# Mutating a minibinder against a bacterial Holliday junction resolvase

The starting design is a 66-residue helical minibinder that lays its first helix along a helix of the target, a bacterial Holliday junction resolvase.

Target sequence: MVRAFTVPGEPKGKGRPRFNPMNPAAHPRTPEATLVYENLIGWEYRRQCKGGFPEKVPVRMQIKAYYTIPASASKKRKQMMANGEERPTKKPDIDNVVKVYADALNHLAYHDDSQVVSITCEKYYSEEPRVEVILSDTEEEL

Starting design: QEISPEDVYDKIIEFFYKMLSGEIDAKKEAEYILSLLSKNEEEFKKFFKELGQSLEEVIAFFKMFL

Folding the sequences together gives this model.
């Protein structure tokens, strides 16, 4: 089984708590940007995919994150970015992108994120920033 | 019956994109979405159920912004 979906827009990553450690009055009513993005991922998954993988089934996840080409870059540099010769070395970090997607799909695409036995993630530039995700239960590449 | 369930779903997704950009009056947008959902709850309940969602949970989520 293969399930694939795309989230339009600049890739975002799992936010980190960079808050005052001495503040017990956290903001329980204000959704964090990470929570908002995780919800968006879930809504896009439901729109583009049907159901999820059964409990205890090993799942493979492939992520391609397409970052915005800076408008200020030279024409030559923009071409190198668009054709994959220059890869993004900016935030969000690849591990944070993986984490926000894995967490957002938990209890949705799979019952438990422990089912995810293989993850690949690549950073690219694109004129159409987005994140492409492919999930499968096979040992072979899609 | 001027707005399809698919159009309302698109509005909900736009809500999250606007939240991420910070260009949103969340209360006003949530009120609008809730008003759309209320106009034909039976149809929306069937639509969201086919997507694996509970209309009641969707309504409860947007009510958080009121």
């Amino acid at each position: 089984m293969v399930r694939a979906f795309t989230v339009p827009g600049e890739p975002k990553g799992k936010g980190r708590p960079r808050f005052n450690p001495m503040n017990p009055a956290a903001h329980p009513r204000t959704p964090e940007a990470t929570l908002v993005y995780e919800n968006l991922i879930g809504w896009e998954y439901r729109r583009q995919c049907k159901g999820g993988f059964p409990e205890k089934v090993p799942v493979r996840m492939q992520i391609k994150a397409y970052y915005t080409i800076p408008a200020s870059a030279s024409k030559k540099r923009k071409q190198m970015m668009a054709n994959g010769e220059e890869r993004p070395t900016k935030k969000p970090d690849i591990d944070n992108v993986v984490k926000v997607y894995a967490d957002a799909l938990n209890h949705l695409a799979y019952h438990d994120d422990s089912q995810v036995v293989s993850i690949t993630c690549e950073k690219y530039y694109s004129e159409e920033p987005r994140v492409e995700v492919i999930l499968s239960d096979t040992e072979e590449e899609l | 019956q001027e707005i399809s369930p698919e159009d309302v779903y698109d509005k909900i997704i736009e809500f999250f994109y606007k939240m991420l950009s910070g260009e949103i009056d969340a209360k006003k947008e949530a009120e609008y979405i809730l008003s759309l959902l209320s106009k034909n709850e039976e149809e929306f309940k069937k639509f969201f159920k086919e997507l694996g969602q509970s209309l009641e949970e969707v309504i409860a989520f947007f009510k958080m912004f009121l």

Structures and binding changes alike are computed, reflecting a model's view of each interface, and none is measured.

The binder gathers around target W43, using Y9, I12, I13 and F16 from helix 1, F48 from helix 3, Q53 from a loop and V58 from helix 4. On one side, binder D10 forms a salt bridge with target R47. On the other, binder F16, M19 and L20 cover target V36, and binder F65 reaches target P31. Each mutant is made from the working design, the best so far, and compared with it.

## I12L+F48P+F61L

Binder I12 and F48 both pack against target W43, while binder F61 only grazes target N39. Set against the starting design, the mutant is predicted to bind far more weakly.

No reliable pose emerges. Proline in helix 3 is a natural suspect, since it removes an aromatic contact and a backbone hydrogen-bond donor, but the three mutations cannot be separated.

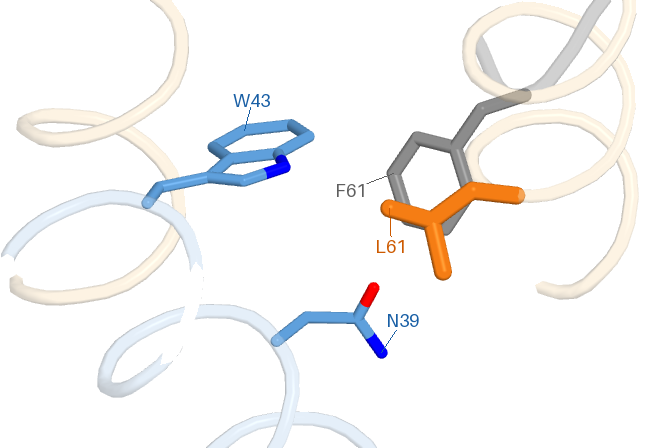
F61L beside target N39 and W43, with the old side chain gray, the new one orange and target residues blue. These views use one predicted model apiece and draw its polar contacts as dashes; the discussion ignores those that don't recur across predictions.

## L20W

Binder L20 sits against target K12, V36 and Y37. With tryptophan here, computed affinity declines sharply.

The model cannot place this mutant with confidence. The likely reading is that a space suited to leucine cannot take a large, rigid indole.

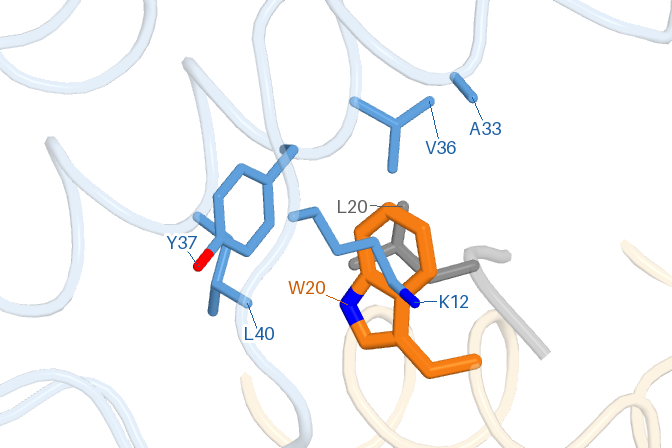
L20W with target K12, A33, V36, Y37 and L40.

## I12W+I13W+L20I

Binder I12 touches target W43, I13 touches target W43, E44 and R47, and L20 touches target K12, V36 and Y37. Predicted affinity goes down a long way.

Again the pose is uncertain. Two adjacent tryptophans may crowd target W43, though the altered branching at binder position 20 could also contribute.

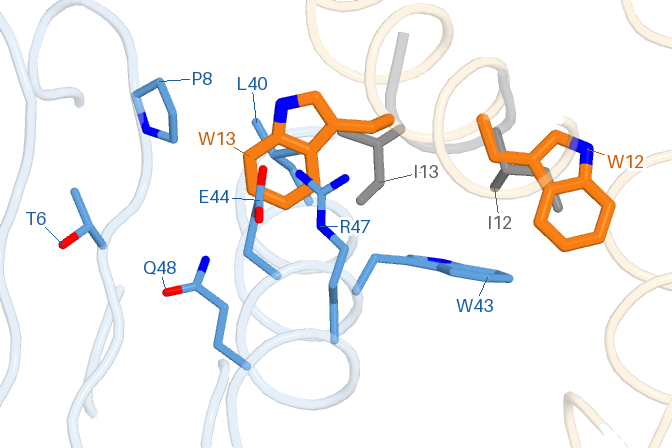
I13W and I12W, laid onto the earlier design's pose, near target P8, L40, W43, E44 and R47.

## Q53L

Binder Q53 lies in the loop against target W43 and R46. Compared with the starting design, the mutant shows stronger modelled binding and becomes the working design.

Leucine keeps both contacts, and the backbone of binder L51 gains a hydrogen bond to target R46. A nonpolar side chain probably suits the indole and the arginine's aliphatic stem better than an amide does.

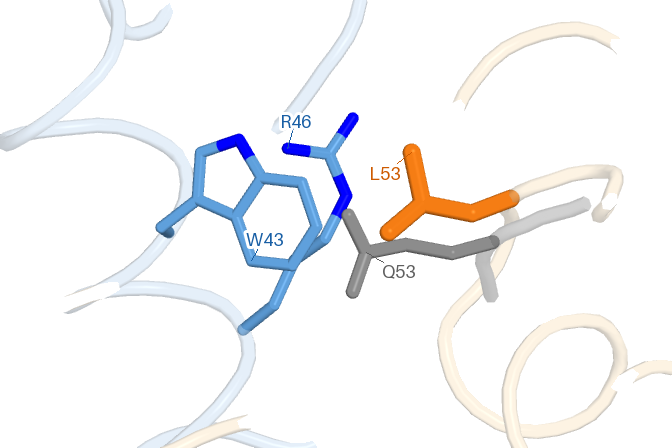
Q53L against target W43 and R46.

## L51M

Binder L51, in helix 3, packs on target R46 and hydrogen-bonds to it through the backbone. Predicted affinity improves with methionine, so L51M is carried forward.

Both interactions persist, and binder F16 recovers a contact with target V36 seen in the starting design. Flexible methionine may fit along the arginine more easily, but the local contacts do not explain the gain.

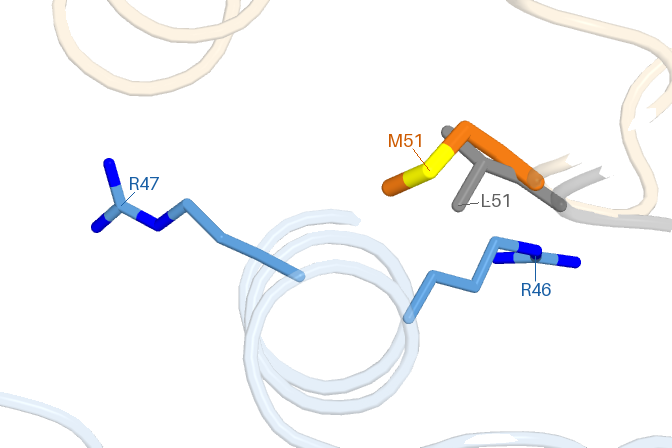
L51M beside target R46 and R47.

## Y9H+Y17R+M51F

Binder Y9 hydrogen-bonds to the backbone of target W43 and packs on W43 and R47. Binder Y17 rests on target P8 and L40 and hydrogen-bonds to E44, while binder M51 holds target R46. Expected affinity drops steeply.

There is no dependable pose to inspect. Both of helix 1's hydrogen-bonding tyrosines change at once, and this mutant alone cannot assign the loss to any of its mutations.

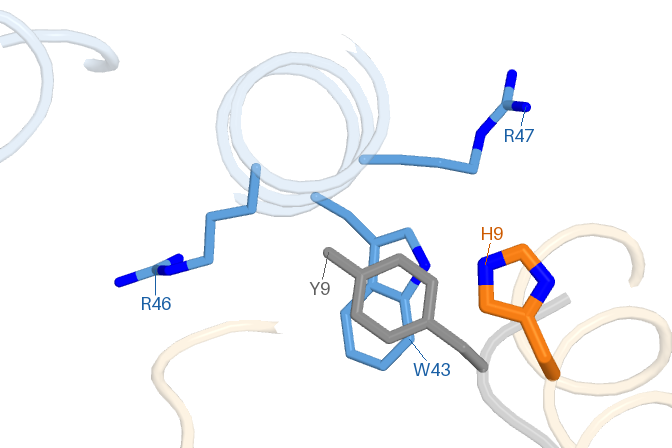
Y9H with target W43, R46 and R47.

## K11L+I13V+M19V

Binder K11 makes no consistent target contact, I13 packs on target W43, E44 and R47, and M19 touches target V36. Against the working design, predicted binding is superior, and all three mutations are kept.

Binder L11 still makes no lasting contact, V13 keeps target W43 and R47 but leaves E44, and V19 stays on target V36. Binder F61 now packs on target L35 and N39. Smaller side chains on helix 1 may let helix 4 settle closer, although no single mutation can take the credit.

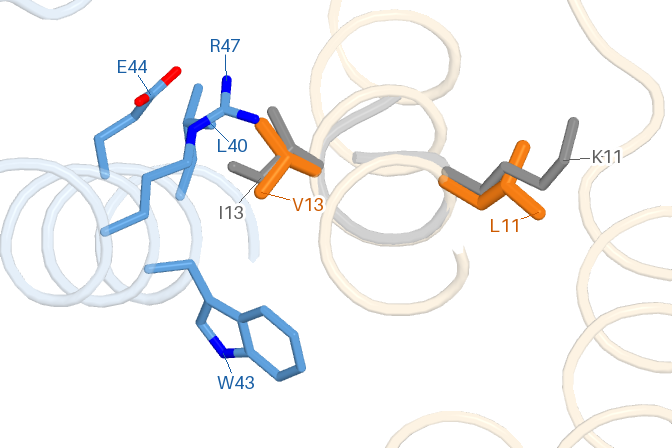
I13V and K11L, shown with target L40, W43, E44 and R47.

## D10S+I12V+L53Y

Binder D10 pairs with target R47, I12 packs on target W43, and L53 lies against target W43 and R46. For this mutant, modelled affinity falls heavily.

Serine loses the salt bridge, while valine still touches target W43. Binder Y53 keeps both contacts and hydrogen-bonds to the W43 backbone. Binder E57 gains a salt bridge with target R46, and F65 reaches target V36. However, binder M51 lets go of target R46, and V13 of target R47. The new interactions apparently fail to repay the disrupted grip on these arginines.

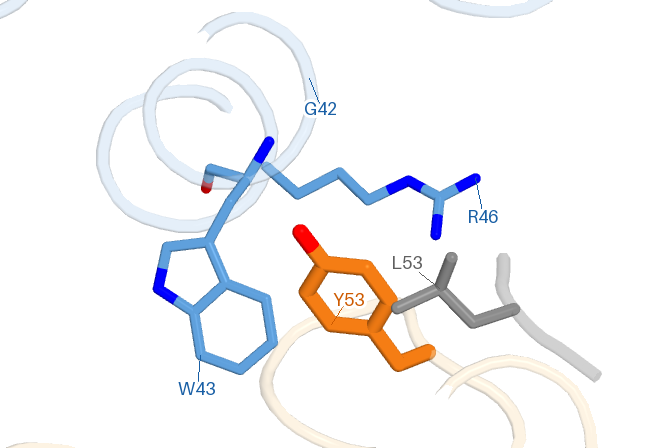
L53Y near target G42, W43 and R46.

## M51Y

In the working design, binder M51 packs on target R46 and R47, with its backbone hydrogen-bonded to R46. Predicted affinity stays about the same with tyrosine, and methionine is retained.

Tyrosine reproduces all these contacts. The position seems to have room for a ring without profiting from one, and the backbone bond needs no particular side chain.

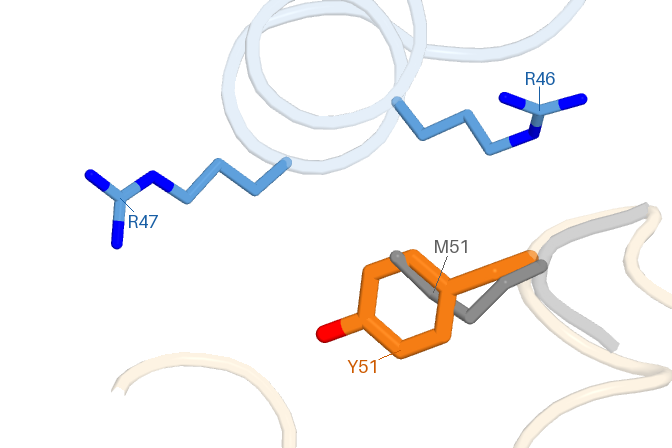
M51Y against target R46 and R47.

## F16M+Y17R+S54E

Binder F16 spans target V36, N39, L40 and W43. Binder Y17 contacts target P8, L40 and E44, and S54 has no stable partner on the target. In computed binding the mutant is about level with the working design, which stays.

Methionine reaches all four of the phenylalanine's partners. Arginine keeps target P8 and L40 but lacks the hydrogen bond to E44, and binder E54 makes no regular contact. Binder F61 slips off target L35. Long, flexible side chains seem able to replace these rings, at least in this combination.

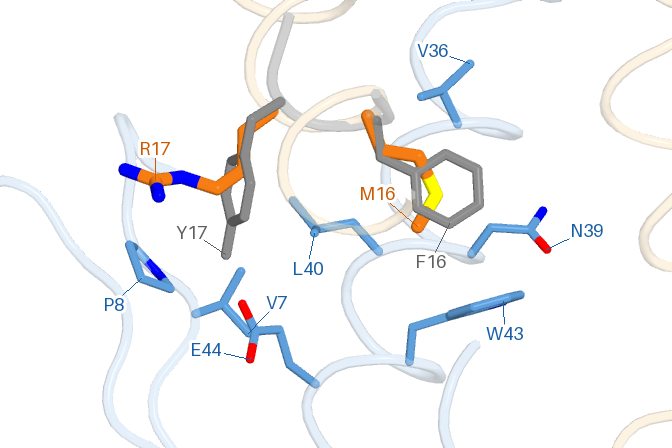
F16M and Y17R with target P8, V36, N39, L40, W43 and E44.

## L53K

Binder L53 packs against target W43 and R46. With lysine, expected affinity declines severely.

The lysine touches the same two residues but brings its positive charge close to target R46. Repulsion is the likely cause, so preserving contacts counts for little when the charge is unsuitable.

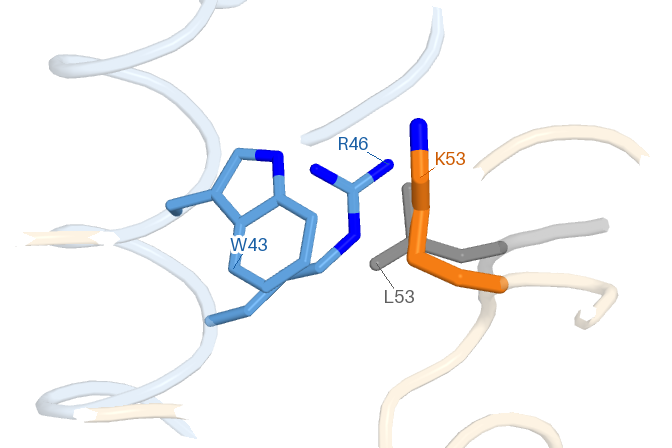
L53K beside target W43 and R46.

## I12R+V13M+F16L

Binder I12, V13 and F16 all touch target W43. V13 also meets target R47, and F16 extends to target V36, N39 and L40. Predicted affinity goes far down.

The model finds no convincing placement. Putting a charge into the nonpolar cluster around target W43 is plausibly costly, but two of its other members change too.

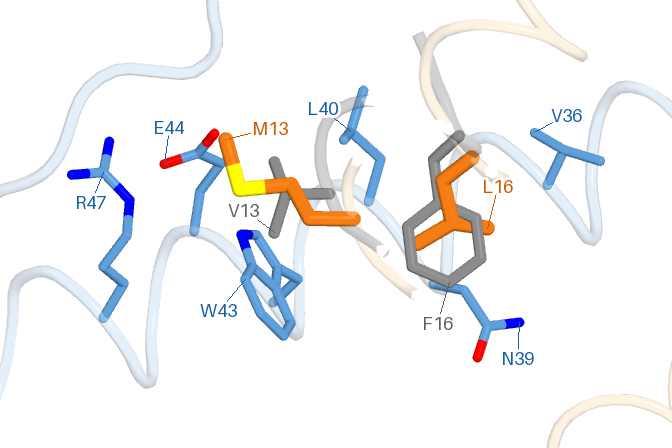
F16L and V13M with target V36, N39, L40, W43, E44 and R47.

## F16I

Here binder F16, which covers target V36, N39, L40 and W43, changes alone. Relative to the working design, modelled binding is much weaker.

Isoleucine reaches only target L40 and W43. Binder V13 loses target W43 and R47, and F61 loses target L35, although F65 picks up target V36. Since methionine covered the whole patch, reach and shape probably matter more than aromaticity, and the short, beta-branched isoleucine falls short.

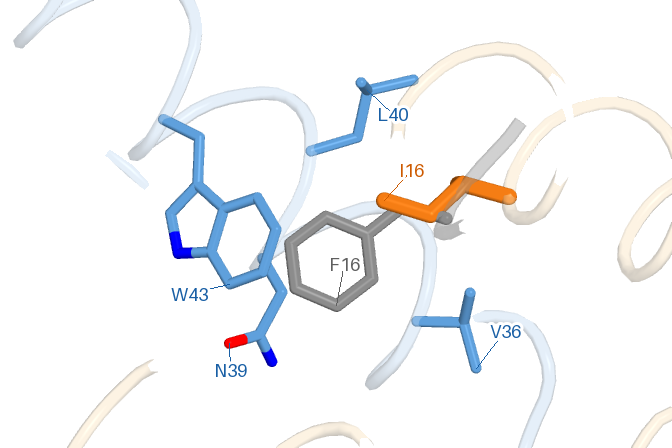
F16I among target V36, N39, L40 and W43.

## Y17R+L53S+F65Y

Binder Y17 contacts target P8, L40 and E44, L53 contacts target W43 and R46, and F65 lies on target T30 and P31. Computed affinity for the mutant declines greatly.

Binder Y65 keeps its partners, R17 holds only target P8, and S53 has no persistent contact. Binder V13 also leaves target W43 and R47, and L20 leaves target K12. Y17R was tolerated in another combination, so suspicion falls on the lost packing at position 53, though that mutation is not isolated.

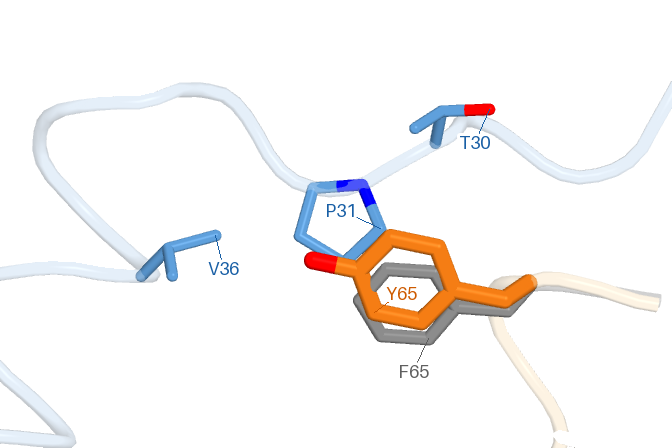
F65Y near target T30, P31 and V36.

## Y9H

Binder Y9 packs on target W43 and R47 and hydrogen-bonds to the W43 backbone. Predicted affinity goes down sharply with histidine alone.

Histidine still packs on both and hydrogen-bonds to target W43, but no longer to its backbone. Binder D10 and V13 lose target R47, and V58 loses target W43, despite new contacts from binder M51 to W43 and F65 to V36. The tyrosine's length and hydroxyl probably set the register here. This mutation could by itself account for the Y9H+Y17R+M51F result.

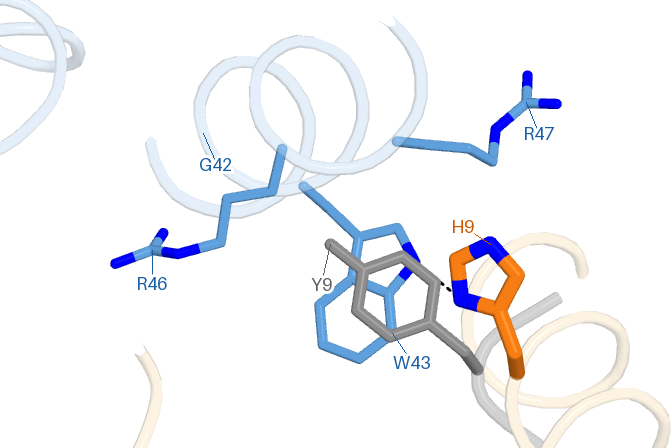
Y9H beside target G42, W43, R46 and R47.

## Y17T

Binder Y17 packs on target P8 and L40 and hydrogen-bonds to E44. The mutant's predicted binding is much like that of the working design, which is kept.

Threonine touches only target P8. Binder Y9 trades its packing on target W43 for packing and a hydrogen bond with E44, binder V13 moves from target W43 to P8, and the D10 salt bridge disappears. The rearrangement may compensate for the missing ring, suggesting that neither tyrosine at 17 nor that salt bridge is indispensable.

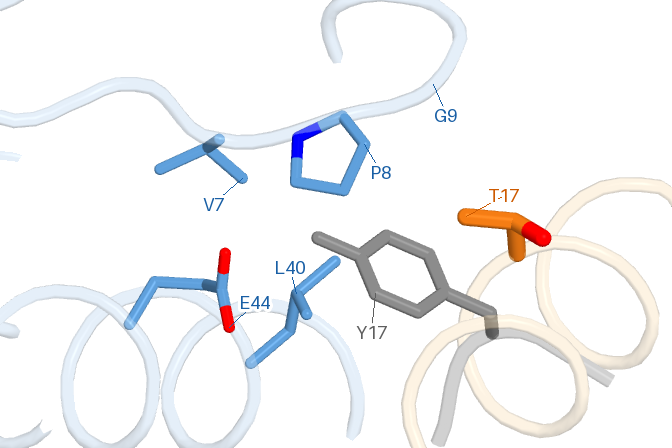
Y17T with target V7, P8, G9, L40 and E44.

## The resulting design

The best design overall carries K11L+I13V+M19V+L51M+Q53L. It is predicted to bind far better than the starting design, with a confidently modelled interface.

Final sequence: QEISPEDVYDLIVEFFYKVLSGEIDAKKEAEYILSLLSKNEEEFKKFFKEMGLSLEEVIAFFKMFL

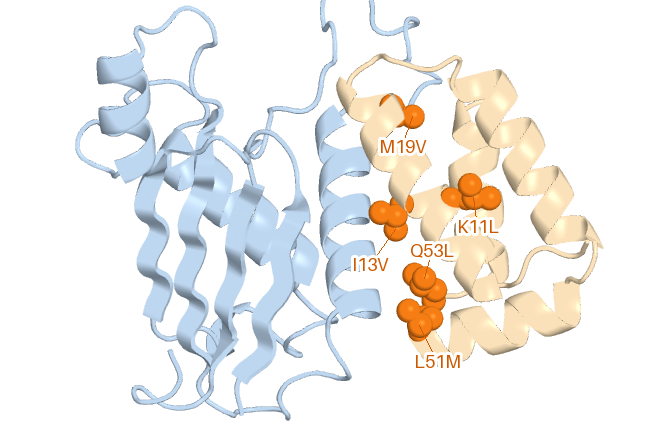
The whole final complex, with the target pale blue, the binder pale orange and side chains that differ from the start as orange spheres.

## What this target wants

The predictions favor a close, largely nonpolar collar around target W43, built from binder Y9, I12, V13, F16, F48, L53 and V58. Position 9 does best with tyrosine, which reaches the target backbone. Position 16 needs to span from target V36 to W43, as phenylalanine and methionine do. Position 53 favors leucine against target W43 and R46, while methionine or tyrosine at 51 lies along target R46 and R47.

Modest aliphatic side chains suit binder positions 13, 19 and 20, with F61, M64 and F65 extending the interface over target T30, P31, L35 and N39. Position 17 is comparatively permissive.

The predictions argue most clearly against a positive charge at 53, tryptophan at 20, isoleucine at 16 and histidine at 9. Proline in helix 3 and bulk or charge at 12 also look risky, though these appear only alongside other mutations.